Substitutions in a minibinder against a Bacilli N-acetyltransferase

The target is an N-acetyltransferase from Bacilli, with this sequence: MTAERTQTQLLLAQNTVIPGERIILRPITFDDAADLYEYGQDPETTEFVFETHATIEESILGIGTYFMSDPIGKFAIELRSENKMIGTFDLRVNENDSKAEIGYVLNKAYQGNGYMTEAGALILDLAFNTLRLNKVFSLHDVKNPQSGAVMKRLNMTYEGTLRQDKFFKGKFCDYSYYSILKTEYH

The 63-residue minibinder starts as: MSEEEKDELQAEEIKREILSSPSFAEFAEKMGSEEAEEILERIVKNQAFLIKAAEIKERRRRR

Backbone model:
């Protein structure tokens, strides 16, 4: 028996391409494998996000198994000036609680230019104005302050630190929790 | 043509396009044929949904 699609899933499917000033949010395809591998092979860039890719074939596997097989709410961040995927931004909706978790990664070579903040602003607009959600939240490893800086620039509020909340790369990690409510957004 | 027949033809077209991709061939070699087929079916299902979602949006614009 095939599960019926929700209105939230339909709205997300209707908004898979979101143009910004310098970037475009769009679906990931196998054509992005080289761009993904460029940052996915870097242990520093992947330290808090995913297992570092030892080969481009691991990036291809990730595109097939994570992105293309379940694409709703998952965006490539494409830099217009270079026609290049420079990172990804995910919006994972919990419809019952009218909230969504965001997660993101940016190629280290492109950090410091406000691209992730631009992407986050587009995603918040989708979440609050199109999906009509109540809350958007994100977590970052306490040792990853750059992720927290993005959340602050998006006007998200620190709620607390979750002790040993995830097991990742062989250890239990503490996470800082940030959120923004619909009543706080424009 | 019925909506079911349209859906089946679109799914076959999407599947054919993916199967012709060198990148998918590399994915399938690495993943193994049984697992690659399962992933292919999920990709086809989701691509078909995206196309249908665009059609619904277009109908709404036209009223």
């Amino acid at each position: 028996m095939t599960a019926e699609r929700t209105q939230t899933q339909l709205l997300l499917a209707q908004n898979t391409v979101i143009p910004g000033e310098r970037i475009i949010l769009r679906p990931i395809t196998f054509d992005d494998a080289a761009d993904l591998y460029e940052y996915g092979q870097d242990p520093e860039t992947t330290e808090f996000v995913f297992e570092t890719h030892a080969t481009i074939e691991e990036s291809i596997l990730g595109i097939g198994t994570y992105f293309m097989s379940d694409p709703i709410g998952k965006f490539a961040i494409e830099l217009r000036s270079e026609n290049k995927m420079i990172g990804t931004f995910d919006l994972r909706v919990n419809e019952n609680d009218s909230k969504a978790e965001i997660g993101y990664v940016l190629n280290k070579a492109y950090q410091g230019n406000g691209y992730m903040t631009e992407a986050g602003a587009l995603i918040l607009d989708l979440a609050f104005n199109t999906l009509r959600l109540n809350k958007v939240f994100s977590l970052h490893d306490v040792k990853n302050p750059q992720s927290g800086a993005v959340m602050k620039r998006l006007n998200m509020t620190y709620e607390g630190t979750l002790r040993q909340d995830k097991f990742f790369k062989g250890k239990f990690c503490d996470y800082s929790y940030y959120s923004i409510l619909k009543t706080e957004y424009h | 043509m019925s909506e079911e027949e349209k859906d089946e033809l679109q799914a076959e077209e999407i599947k054919r396009e993916i199967l012709s991709s060198p990148s998918f061939a590399e994915f399938a070699e690495k993943m193994g044929s049984e697992e690659a087929e399962e992933i292919l079916e999920r990709i086809v299902k989701n691509q078909a949904f995206l196309i249908k979602a665009a059609e619904i949006k277009e109908r709404r614009r036209r009223r």

The target site includes a largely hydrophobic patch around F30, I60 and L61, facing binder helix 2. Binder helix 3 runs past target M68, S69, P71 and I72 and the stretch from R5 to T16.

Every structure and outcome here is a computer prediction, with nothing measured in a laboratory. Substitutions always name binder residues, and each mutant is built on and compared with the best design so far.

1. Binder E26 touches target I60 near like-charged E57, L50 touches A13, and K57 hydrogen-bonds to Q14. What do E26W, L50K and K57M do? The mutant underperforms badly in silico and has no reliable pose. Placing lysine's charge against a nonpolar surface may contribute.

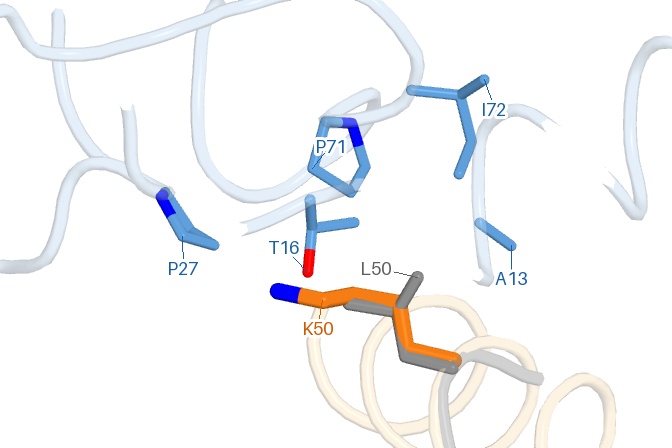
L50K near target A13, P71 and I72, with the old side chain gray, the new one orange and target residues blue. Throughout, dashed lines are the polar contacts of just the one model drawn; the text follows the consensus of the predictions, so the two can differ.

2. What follows from F27N and L50F, when binder F27 covers target F30, I60, L61, G64 and T65, and L50 meets A13? In silico, the pair greatly underperforms. F50 reaches further, to target T16, P71 and I72, but N27 touches only E57 and I60. A small amide probably covers the hydrophobic patch poorly.

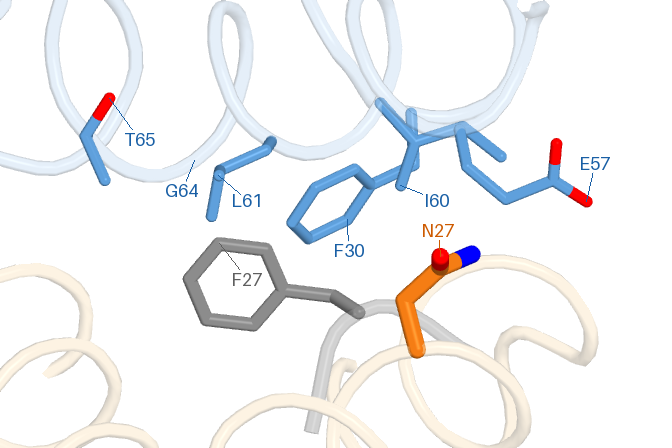
F27N beside target F30, I60, L61 and T65.

3. Binder I43 rests on target M68 and S69, and F49 on R5, Q9, L10, A13 and I72. How do I43V and F49L fare? They underperform by a wide margin in silico. V43 keeps only target M68, L49 keeps only R5, and binder F27 loses part of its footing. The smaller side chains may loosen both helices.

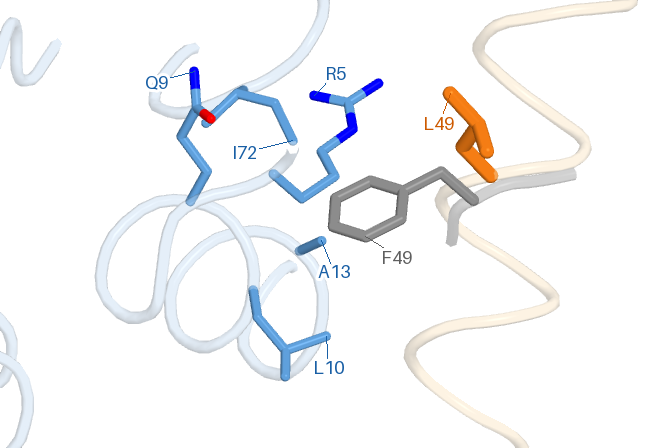
F49L among target R5, Q9, L10, A13 and I72.

4. What about F24W, R42F and I56N, where the original residues touch target F30, touch S69, and graze L10 and Q14, respectively? This mutant underperforms in silico. W24 and F42 keep the same partners, N56 has no stable contact, and binder A53 loses its backbone hydrogen bond to target Q14. No single cause stands out.

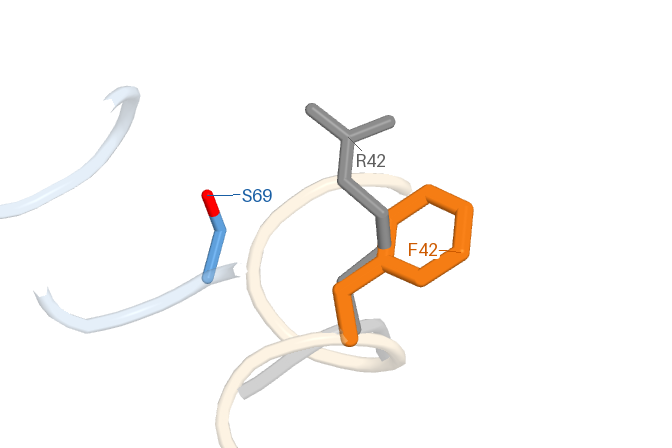
R42F beside target S69.

5. Neither P22 nor E41 of the binder holds a lasting target contact. Do P22K and E41D matter? The mutant performs about the same in silico, so the starting design stays. The new residues also stay clear of the target, which likely explains the tie.

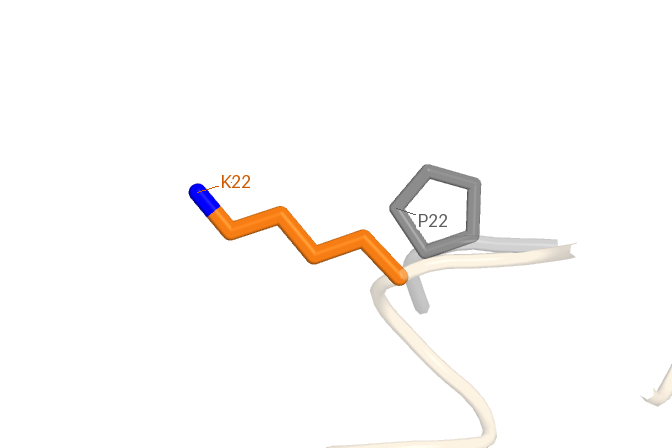
P22K, with no target residue close enough to draw.

6. With binder S23 on target F30, and I43 on M68 and S69, what do S23T and I43F bring? They severely underperform in silico. T23 adds target I60, but binder F43 and R42 both lose S69. The bulky ring may fit poorly here.

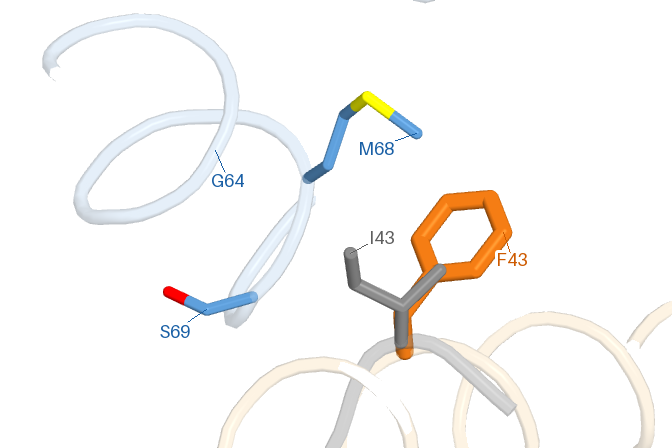
I43F near target G64, M68 and S69.

7. Binder N46 hydrogen-bonds to target R5 and the S69 backbone, while K45 grazes R5 and R60 grazes Q14. How do K45E, N46D and R60M compare? The mutant underperforms heavily in silico. E45 touches target T2 and M60 sits free. D46 forms a salt bridge with target R5 but loses the backbone bond, plausibly because aspartate lacks asparagine's hydrogen-bond donor.

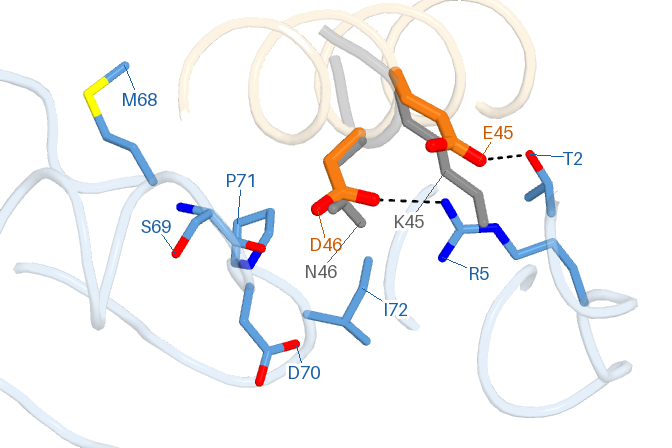
N46D and K45E near target T2, R5, S69 and P71.

8. Binder S20 has no stable partner, F24 touches target F30, and A53 touches A13 with a backbone hydrogen bond to Q14. What comes of S20A, F24Y and A53Q? The mutant outperforms the start in silico, and all three carry forward. A20 stays free, Y24 keeps target F30, and Q53 lies against A13 and Q14, hydrogen-bonding to the latter. Binder I18 gains target F30, while F49 loses Q9 and I72. Glutamine's reach may help, but its share is not isolated.

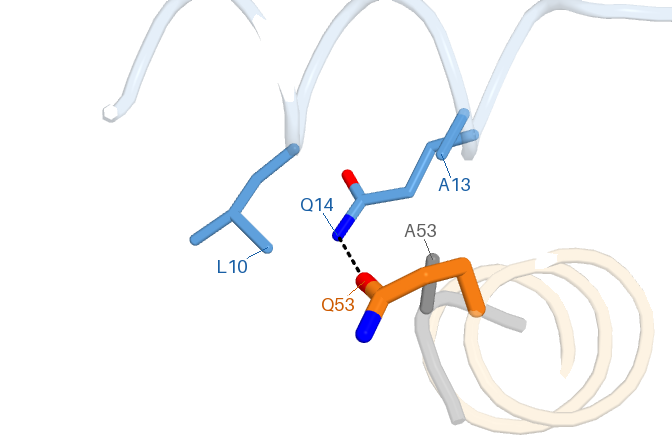
A53Q beside target L10, A13 and Q14.

9. How do N46F and F49A perform, given that binder N46 bonds to the target S69 backbone and F49 touches R5, L10 and A13? In silico they underperform sharply. F46 lies against target S69, D70 and P71 without the hydrogen bond, and A49 makes no lasting contact. Either loss could be responsible.

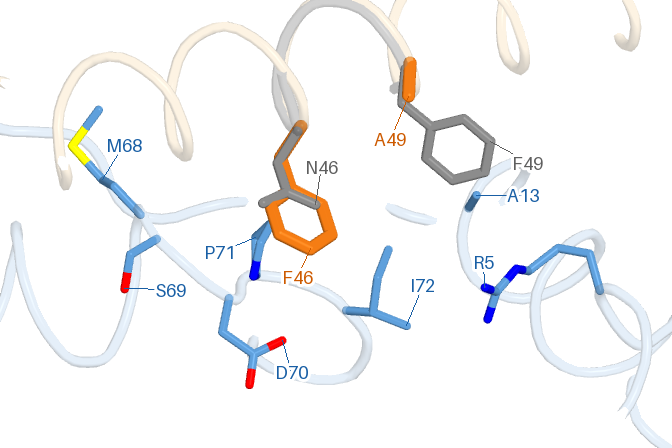
N46F and F49A near target R5, A13, S69 and P71.

10. Binder K57 now hydrogen-bonds to target N15 and the Q14 backbone, while K45 brushes T2 and Q47 brushes M68. What happens with K45R, Q47M and K57L? The combination underperforms in silico. R45 is free, M47 still brushes target M68, and L57 only grazes Q14. Leucine's side chain cannot hydrogen-bond, a likely cost.

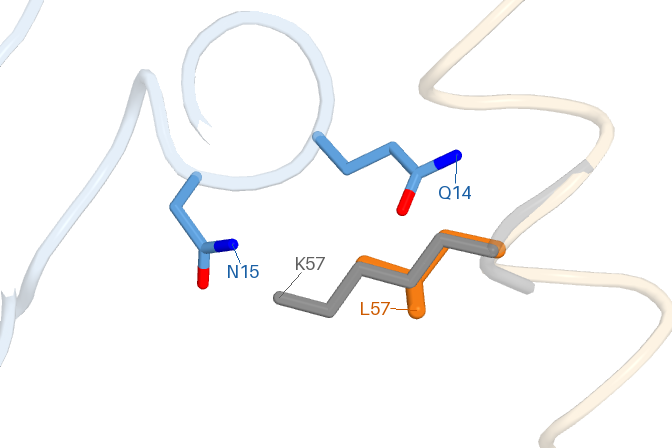
K57L beside target Q14 and N15.

11. Binder E26 touches target I60 near E57, and L50 now touches A13, T16 and P71. Where do E26D and L50M lead? They outperform the best design so far in silico, and both are kept. D26 leaves target I60 but remains near E57, and M50 contacts T16, P71 and I72. Binder F49 regains target I72, and Q53 adds L10. Flexible methionine may seat the helix better, though D26 could also contribute.

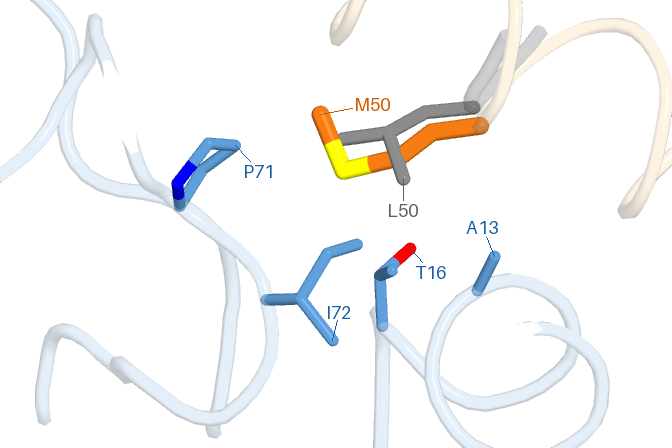
L50M among target A13, T16, P71 and I72.

12. What is the effect of F27E and F49Y, replacing the rings that lie around target L61 and L10, respectively? The mutant underperforms drastically in silico, with no dependable placement. Charge on the hydrophobic patch is a plausible cause, as is tyrosine's added hydroxyl.

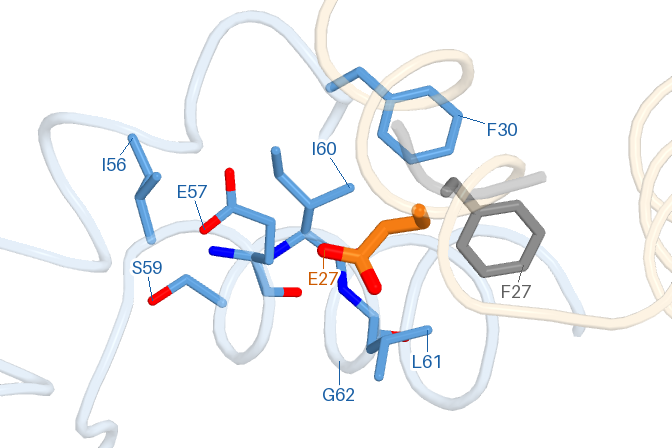
F27E laid onto the earlier design's pose, near target F30, E57, I60 and L61.

13. Binder I43 meets target M68 and S69, F49 spans R5, Q9, L10, A13 and I72, and R60 skims Q14. What do I43L, F49L and R60Q yield? They strongly underperform in silico. L43 adds target F30 and Q60 is free, while L49 retains only R5 and A13. As in mutant 3, leucine seems unable to replace the ring.

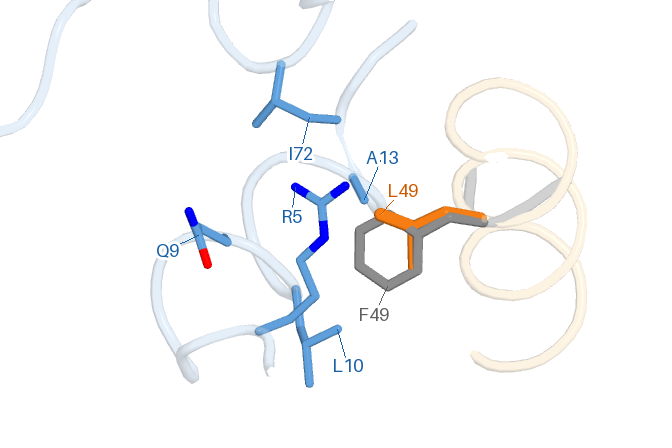
F49L with target R5, Q9, L10, A13 and I72.

14. Binder Q53 touches target L10 and A13 and bonds to Q14, while K45 skims R5 and I56 skims Q14. Do K45E, Q53A and I56L change things? The result is roughly level in silico, and none is kept. E45 forms a salt bridge with target R5, A53 loses L10 but has a backbone bond to Q14, and L56 still skims Q14. Either glutamine is dispensable or the salt bridge compensates.

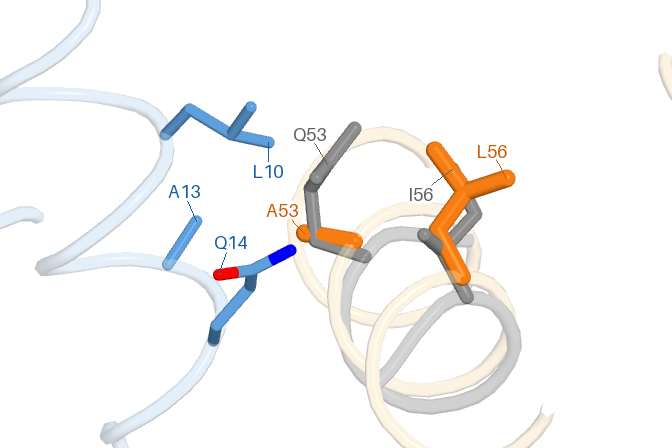
Q53A and I56L near target L10, A13 and Q14.

15. Binder S23 touches target F30 and I60, I39 grazes G64, T65 and S69, and F49 lies by L10 and I72. How do S23N, I39L and F49W turn out? In silico the mutant greatly underperforms. Tryptophan may be too large, but no trustworthy pose is available to show it.

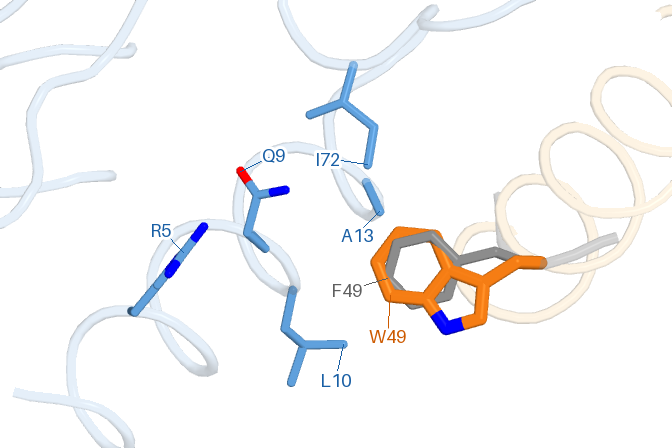
F49W near target R5, Q9, L10, A13 and I72.

16. What of M50F, A54E and K57A, when binder M50 touches target T16, P71 and I72, A54 brushes A13, and K57 bonds to Q14 and N15? Together they underperform in silico. F50 adds target A13 and P27, E54 brushes Q14, and A57 touches Q14 without hydrogen bonds. Binder F49 also loses target I72. These losses may outweigh the new ring's wider contact.

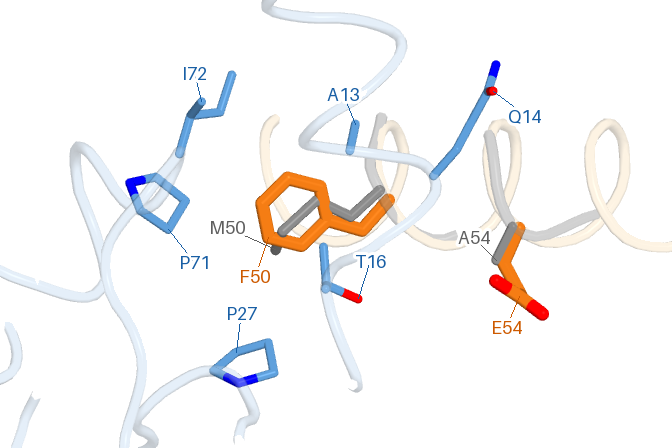
M50F and A54E near target A13, Q14, T16, P27 and P71.

17. Binder I39 skims target G64, F49 sits by L10 and I72, and K57 bonds to Q14 and N15. What results from I39N, F49W and K57N? The mutant underperforms by far in silico. N39 bonds to the target G64 backbone and W49 keeps all of phenylalanine's partners, but N57 loses lysine's hydrogen bonds. The contacts do not fully explain so large a drop.

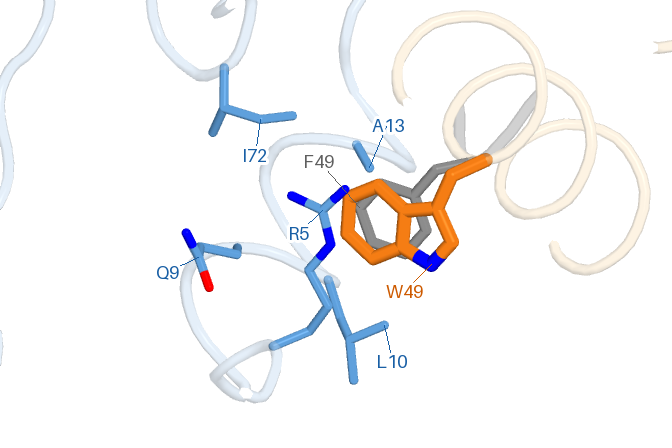
F49W among target R5, Q9, L10, A13 and I72.

18. Binder S23 touches target F30 and I60, K45 grazes R5, and Q53 bonds to Q14. How do S23Y, K45E and Q53A do? They roughly match the best design so far in silico and are not kept. Y23 adds target D31 and A33, E45 grazes T2 and R5, and A53 touches A13 and Q14 without a hydrogen bond. Gains and losses may cancel.

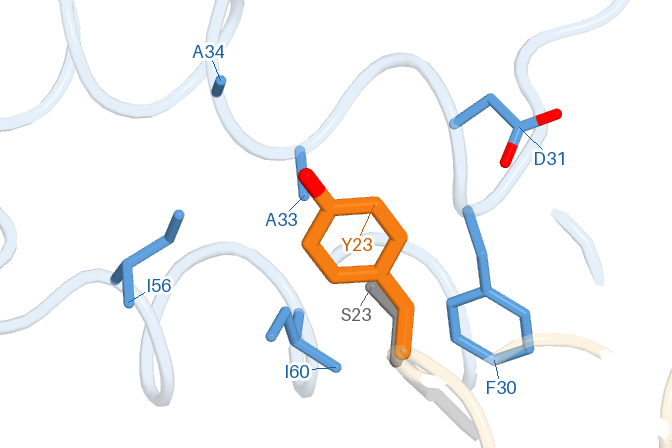
S23Y near target F30, D31, A33 and I60.

The best design overall is mutant 11, carrying S20A, F24Y, E26D, L50M and A53Q: MSEEEKDELQAEEIKREILASPSYADFAEKMGSEEAEEILERIVKNQAFMIKQAEIKERRRRR

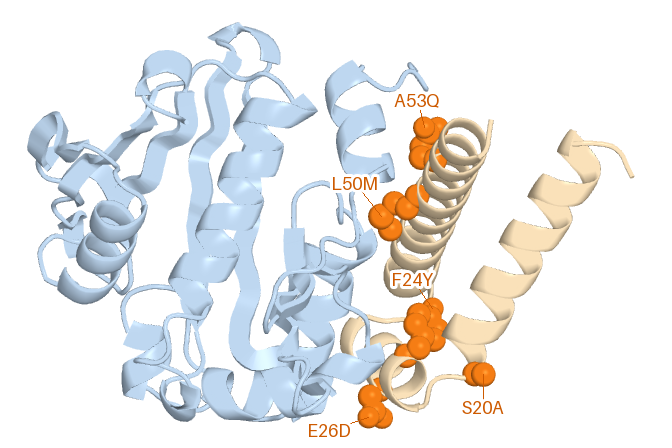
The final complex, with the target pale blue, the binder pale orange and side chains that differ from the start as orange spheres.

The predictions favor phenylalanine at binder position 27, over target F30, I60 and L61, and at 49, against L10, A13 and I72. Between them they favor isoleucine at 43 and asparagine at 46, whose amide bonds to the target S69 backbone. Every mutant altering one of these positions does far worse, although each also carries other substitutions.

Around that core, the predictions favor binder Y24 on target F30, flexible M50 by P71 and I72, and K57 hydrogen-bonding to Q14 and N15. Binder position 53 appears to accept glutamine or alanine. They argue against polar residues at 27, smaller or larger side chains at 49, charge at 50, and losing the hydrogen bonds at 46 or 57.